Client: The target is the copper chaperone CopZ from Bacillales: MEKITLEVKGMSCGHCVKAVESNVGALNGVEMVKVHLTEGLVDIDFNPDMVTLNQIKDTIDDQGYDVEGERVRA

The starting antibody Fv, numbered sequentially along each chain, is: VH: QVQLVQSGAEVKKPGASVKVSCKGSGYTFTSIKLHWVRQAPGQRLEWIGEIRVAYGGTKYNQKFKGRVTLTVDISASTAYMELSSLRSEDTAVYYCARLRHNDPDDIWGQGTLVTVSS VL: DVVMTQSPLSLPVTPGEPASISCRSSQSLVNKNGLTLLNWYLQKPGQSPQLLIYGASNRASGVPDRFSGSGSGTDFTLKISRVEAEDVGVYYCMQNVQLPITFGQGTKVEIK

Backbone model:
Amino acid sequence: MEKITLEVKGMSCGHCVKAVESNVGALNGVEMVKVHLTEGLVDIDFNPDMVTLNQIKDTIDDQGYDVEGERVRA
Amino acid sequence: QVQLVQSGAEVKKPGASVKVSCKGSGYTFTSIKLHWVRQAPGQRLEWIGEIRVAYGGTKYNQKFKGRVTLTVDISASTAYMELSSLRSEDTAVYYCARLRHNDPDDIWGQGTLVTVSS
Amino acid sequence: DVVMTQSPLSLPVTPGEPASISCRSSQSLVNKNGLTLLNWYLQKPGQSPQLLIYGASNRASGVPDRFSGSGSGTDFTLKISRVEAEDVGVYYCMQNVQLPITFGQGTKVEIK
Repeated sequence: MEKITLEVKGMSCGHCVKAVESNVGALNGVEMVKVHLTEGLVDIDFNPDMVTLNQIKDTIDDQGYDVEGERVRA
Repeated sequence: QVQLVQSGAEVKKPGASVKVSCKGSGYTFTSIKLHWVRQAPGQRLEWIGEIRVAYGGTKYNQKFKGRVTLTVDISASTAYMELSSLRSEDTAVYYCARLRHNDPDDIWGQGTLVTVSS
Repeated sequence: DVVMTQSPLSLPVTPGEPASISCRSSQSLVNKNGLTLLNWYLQKPGQSPQLLIYGASNRASGVPDRFSGSGSGTDFTLKISRVEAEDVGVYYCMQNVQLPITFGQGTKVEIK
């Protein structure tokens, strides 16, 4: 289980929260996804044996947002 | 802030390959998705492909299928675009860029002129 | 591929007068979340492209308010309310709704 926070640009409204949480949360291997809209951050807990970080980033990118940073969480 | 500094101009013969470098500095280079775009003399901008720096995930414009390879050297903070089987039509300025969908900031390299001539 | 078509392709202007550039796309640039992913760029002579407008109507960082973008769906307009000499160059529209990213032909703005 990996825990990561992504820095995401272009999220400007409440629909962004649902778009990201629903689409990332639907990926097999994602156990938690939480958007912090004001900060432009997305917290994700995922199983790297089931889903890759690139797949998660691509899913966010497909919503029209841009992943521009990542931080490991404890 | 991120800066993108590209390698110098190149002159190549048809059939050769060229490898253009794009060195990132400032902001965390490993966190970005880097795009490659070219512009032939007097022509529109043309997207070549993209690479996620940290994990090397690539997507390519089908027009260049089999001729373009995008790579990264994370330790050198440098991305590369290699174009093989060069033709005179590949004469262009090649750019690396950090492009965003819906955001006020882009970052473009200064461009690299590649000339393909006999 | 999404085809981007600009008009006019050449636009001679007198400083102080307005200018208008049209961009049409072969399909809608509105994504599934309601974002319009249409950008405008200016490429000044000898320079890399510079972002002017993102999301069809939002000015990029540091862009003067004489530049404005409008439009929806497939039909977009860039306006310059009072052209200045520093505004010369080639203007491109770009879509980033789907890959490959595609650009318009460019509109060359020059002082007549």

Consultant: Every structure and outcome here is a computed prediction, not a laboratory measurement.

Client: How does the first trial fare, with tryptophan in place of both heavy Tyr55 and light Leu35?

Consultant: It ranks far lower than the start. Heavy Tyr55 rests against the target's helical Leu53 and Asn54, and light Leu35 against its loop residues Gly64 and Tyr65. Tryptophan may be too bulky at either site, but the variant cannot be placed reliably.

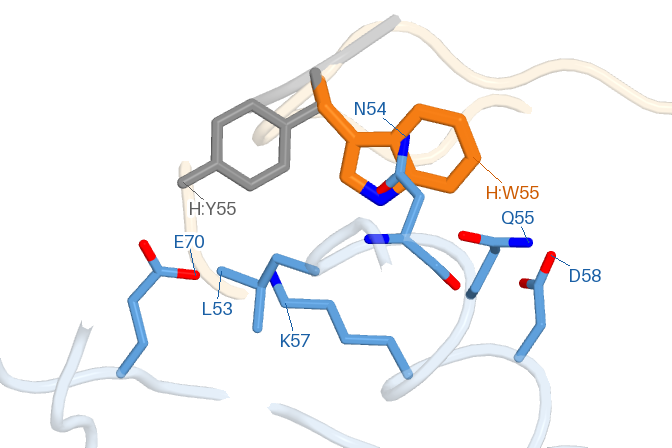
Tryptophan (orange) in place of heavy Tyr55 (gray), overlaid on the earlier pose near target Leu53 and Asn54 (blue). These views use one predicted model apiece and draw its polar contacts as dashes; the discussion ignores those that don't recur across predictions.

Client: What about glutamine in place of heavy Arg100, with tyrosine in place of heavy His101?

Consultant: Predicted binding is worse. In CDR-H3, Arg100 forms a salt bridge with target Glu68, while His101 hydrogen-bonds to target Asp66 through backbone and side chain. The new contacts are uncertain, and neither replacement can be singled out.

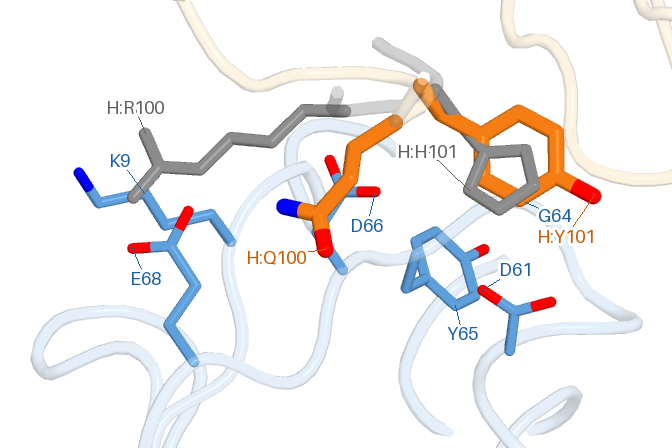
Glutamine and tyrosine in place of heavy Arg100 and His101, with target Asp66 and Glu68.

Client: And phenylalanine in place of heavy Ile32, with tyrosine in place of heavy Asp103?

Consultant: That ranks lower, so the start remains the running best. Ile32 only grazes target Glu68, and Asp103 target Lys9 and Gly10. With no dependable pose for the variant, these faint contacts don't explain the loss.

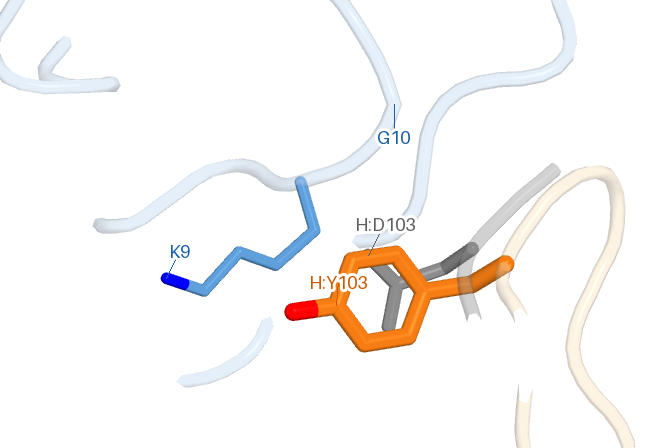
Tyrosine in place of heavy Asp103, with target Lys9 and Gly10.

Client: What does proline in place of heavy Arg100 do?

Consultant: It ranks higher and becomes the running best. Arginine lies against target Lys9, Asp66 and Glu68; proline merely brushes Asp66 and gives up the salt bridge. Elsewhere, heavy Ser31 meets Glu68 and heavy Asn102 hydrogen-bonds to the target's Gly10 backbone, though heavy Arg98 nears the like-charged Lys9. A changed loop shape may outweigh the lost bridge.

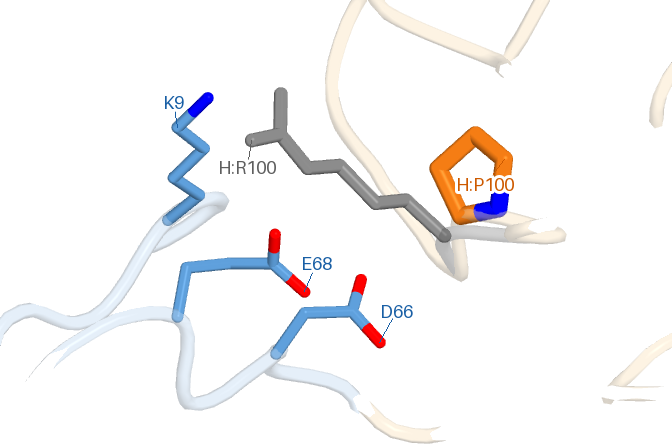
Proline in place of heavy Arg100, with target Lys9, Asp66 and Glu68.

Client: On that design, what about tyrosine in place of heavy Asp103 and threonine in place of light Leu35?

Consultant: The pair ranks far lower. Asp103 now sits against target Lys9, near the like-charged Asp66, while Leu35 covers target Gly64 and Tyr65. Smaller, more polar threonine may cover them poorly, but the pose is unresolved and the effects cannot be separated.

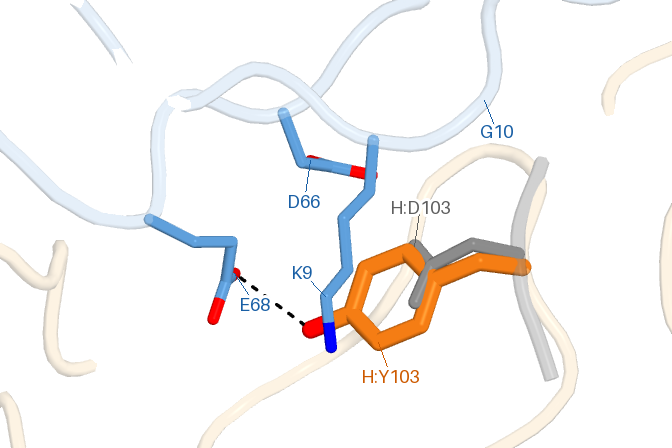
Tyrosine in place of heavy Asp103, with target Lys9, Asp66 and Glu68.

Client: Histidine in place of light Asn33?

Consultant: It is predicted to bind far worse. This CDR-L1 asparagine hydrogen-bonds to both backbone and side chain of target Gln63. Histidine yields no trustworthy pose; its ring probably cannot match the amide's geometry.

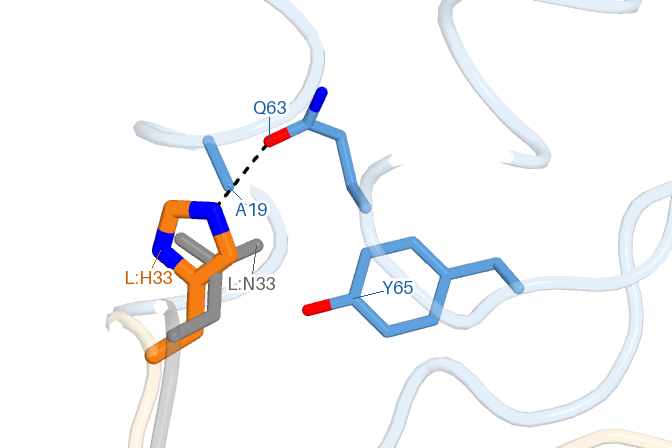
Histidine in place of light Asn33, with target Gln63 and Tyr65.

Client: How about arginine in place of heavy Asn102?

Consultant: The ranking falls steeply. Asparagine bonds to the target's Gly10 backbone, whereas arginine's contacts cannot be assigned. A long, positive side chain may fit badly beside that loop.

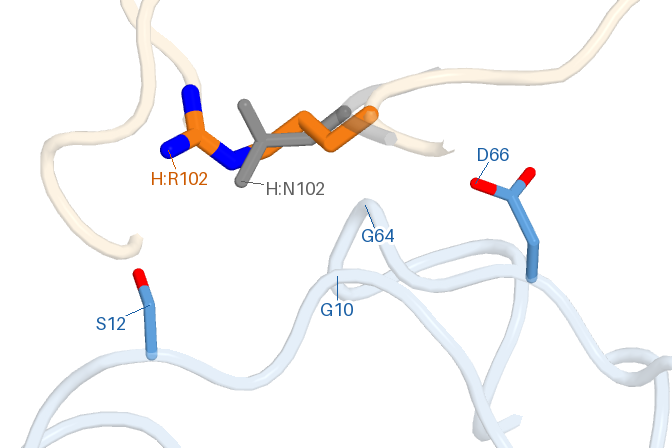
Arginine in place of heavy Asn102, with target Gly10 and Ser12.

Client: And tyrosine in place of heavy Arg52?

Consultant: This ranks far below the running best. From CDR-H2, arginine lies along target Lys57, bonds to its backbone, and forms salt bridges with Asp58 and Asp61. The variant has no clear placement, plausibly because neutral tyrosine cannot balance those acids.

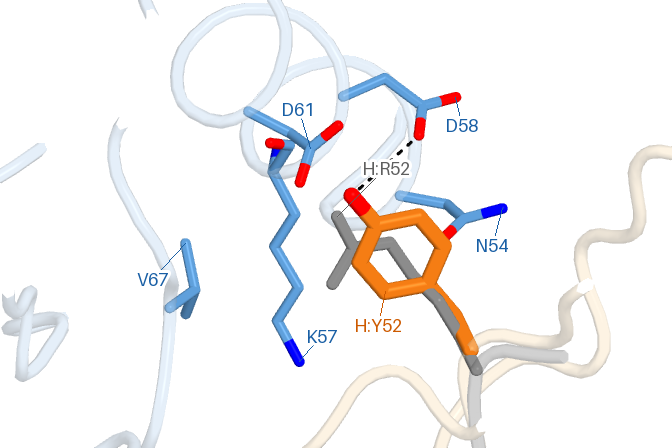
Tyrosine in place of heavy Arg52, with target Lys57, Asp58 and Asp61.

Client: What comes of glutamate in place of heavy Tyr27, with tyrosine in place of heavy Asp103?

Consultant: Predicted binding improves, and both replacements carry forward. Position 27 has no lasting target contact either way. Tyr103 lies against target Lys9 and Asp66 and hydrogen-bonds to Glu68, removing an acid from beside Asp66. Heavy Arg98 no longer crowds Lys9, although heavy Ser31 and Asn102 lose their recently gained contacts. Relief of repulsion may help, but this trial doesn't isolate Tyr103, and its earlier losses may reflect the accompanying replacements.

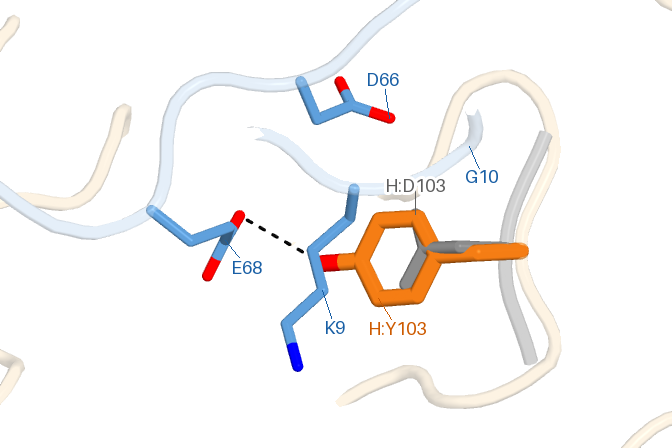
Tyrosine in place of heavy Asp103, with target Lys9, Asp66 and Glu68.

Client: Tyrosine in place of heavy Lys59, plus isoleucine in place of heavy His101?

Consultant: Together they rank far lower. Lys59 pairs with target Asp58, and His101 hydrogen-bonds to target Asp66. Tyrosine lacks the charge and isoleucine the polar ring, so either could be responsible; the new arrangement is uncertain.

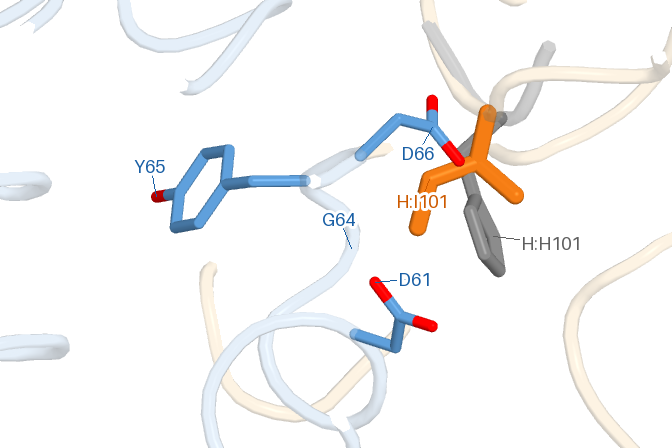
Isoleucine in place of heavy His101, overlaid on the earlier pose near target Gly64 and Asp66.

Client: What about just asparagine in place of heavy Lys59?

Consultant: That is also predicted to bind far worse. The salt bridge to target Asp58 disappears, and the shorter, neutral asparagine finds no stable contact. This position appears to need reach and positive charge.

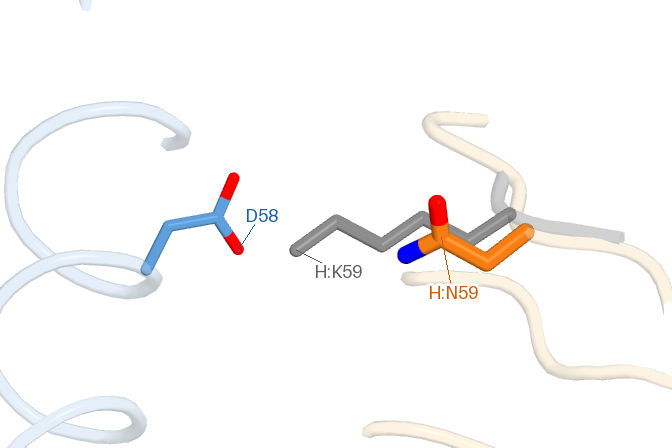
Asparagine in place of heavy Lys59, with target Asp58.

Client: And asparagine in place of light Leu35?

Consultant: It ranks much lower. Leucine's contact with target Gly64 and Tyr65 gives way to an unsettled pose. Asparagine is similar in size but polar, suggesting a need for nonpolar surface. A moderately sized hydrophobic site would also fit the tryptophan and threonine trials.

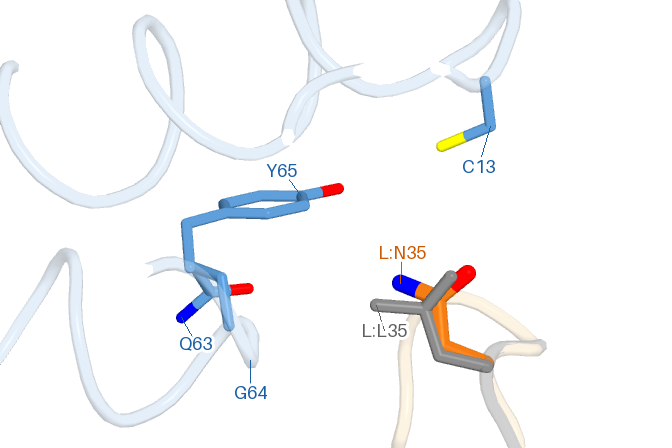
Asparagine in place of light Leu35, with target Gly64 and Tyr65.

Client: How does tyrosine in place of heavy Glu27 fare, with isoleucine in place of light Val97?

Consultant: The ranking is essentially unchanged, so the running best keeps Glu27 and Val97. Neither position engages the target steadily, before or after, though heavy Asn102 regains its bond to target Gly10. This suggests heavy Tyr103 drives the earlier gain, unless isoleucine masks a cost of the reversal.

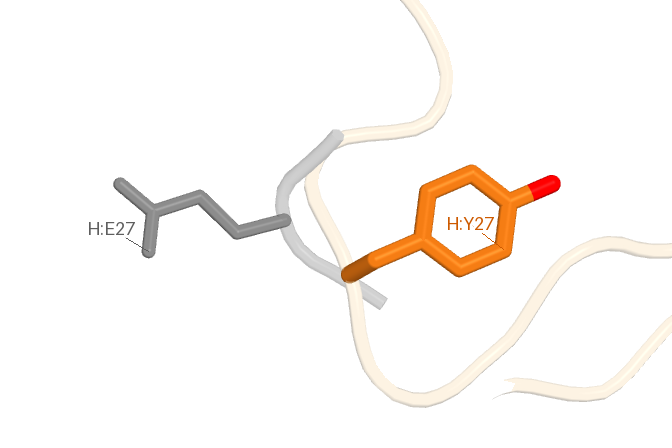
Tyrosine in place of heavy Glu27, with no target residue near enough to draw.

Client: Tyrosine in place of heavy Pro100?

Consultant: This ranks higher and is kept. Where proline only skims target Asp66, tyrosine spreads across Lys9, Asp66 and Glu68 and hydrogen-bonds to Glu68. Heavy Thr28 also gains a bond to Glu68, and heavy Arg98 trades its packing there for a bond to the target's Val67 backbone. Heavy Tyr103 lets go of Asp66 and Glu68. Tyrosine may restore arginine's coverage without putting positive charge beside Lys9.

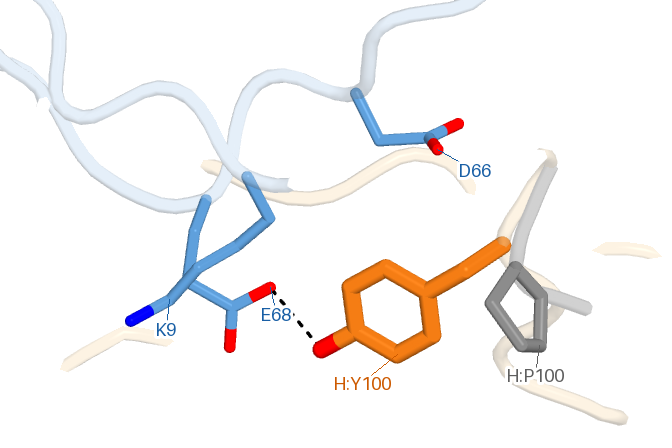
Tyrosine in place of heavy Pro100, with target Lys9, Asp66 and Glu68.

Client: And glutamine in place of light Asn31?

Consultant: Predicted binding worsens. Asparagine hydrogen-bonds to the target's Gln63 backbone, while glutamine only brushes Asp62, Gln63 and Gly64. Light Asn33 swaps its bond with the Gln63 side chain for one with target Tyr65, light Leu35 leaves Gly64, and heavy Thr28 loses its Glu68 bond. Heavy Ser31 and Asn102 regain contacts, but the extra methylene seems to disturb a close fit.

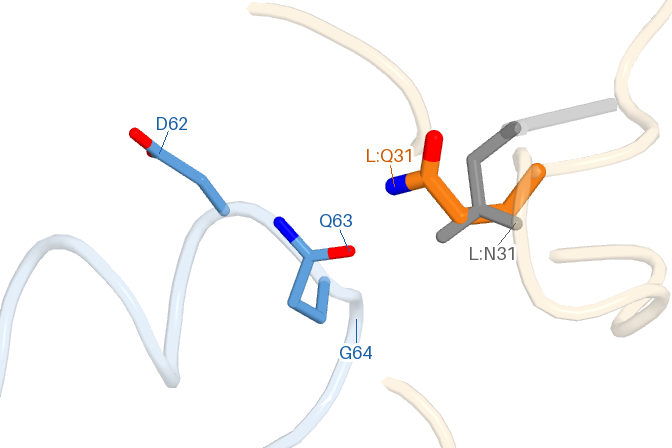
Glutamine in place of light Asn31, with target Asp62, Gln63 and Gly64.

Client: Which design is best overall?

Consultant: The one with heavy Glu27, Tyr100 and Tyr103. It ranks far higher than the start, with moderate confidence in its predicted interface: VH: QVQLVQSGAEVKKPGASVKVSCKGSGETFTSIKLHWVRQAPGQRLEWIGEIRVAYGGTKYNQKFKGRVTLTVDISASTAYMELSSLRSEDTAVYYCARLYHNYPDDIWGQGTLVTVSS VL: DVVMTQSPLSLPVTPGEPASISCRSSQSLVNKNGLTLLNWYLQKPGQSPQLLIYGASNRASGVPDRFSGSGSGTDFTLKISRVEAEDVGVYYCMQNVQLPITFGQGTKVEIK

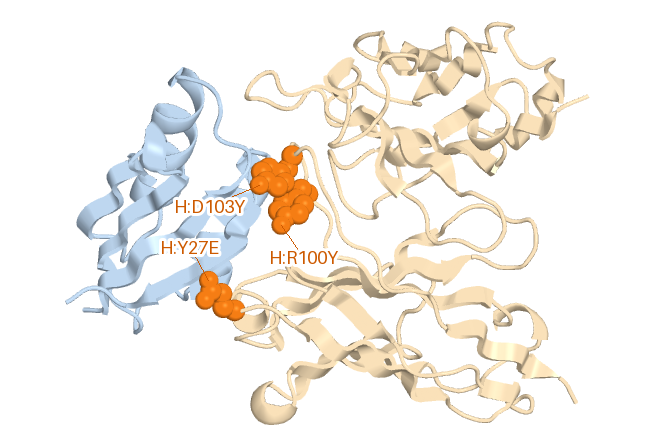
The final complex, with the target pale blue, the binder pale orange and changed side chains as orange spheres.

Client: So what does this target want from a binder?

Consultant: The predictions favor positive side chains facing the target's helical Asp58 and Asp61: heavy Arg52 and Lys59, alongside the untested Lys33. Near the mixed charges of target Lys9, Asp66 and Glu68, they favor neutral tyrosine at heavy 100 and probably 103, with heavy Arg98 and His101 retained as partners for the acids. On the light chain, they favor short amides at 31 and 33 for target Gln63, and leucine at 35 against Gly64.

They argue against removing the positive charges at heavy 52 and 59, enlarging those light asparagines, making light 35 polar, or putting arginine at heavy 102.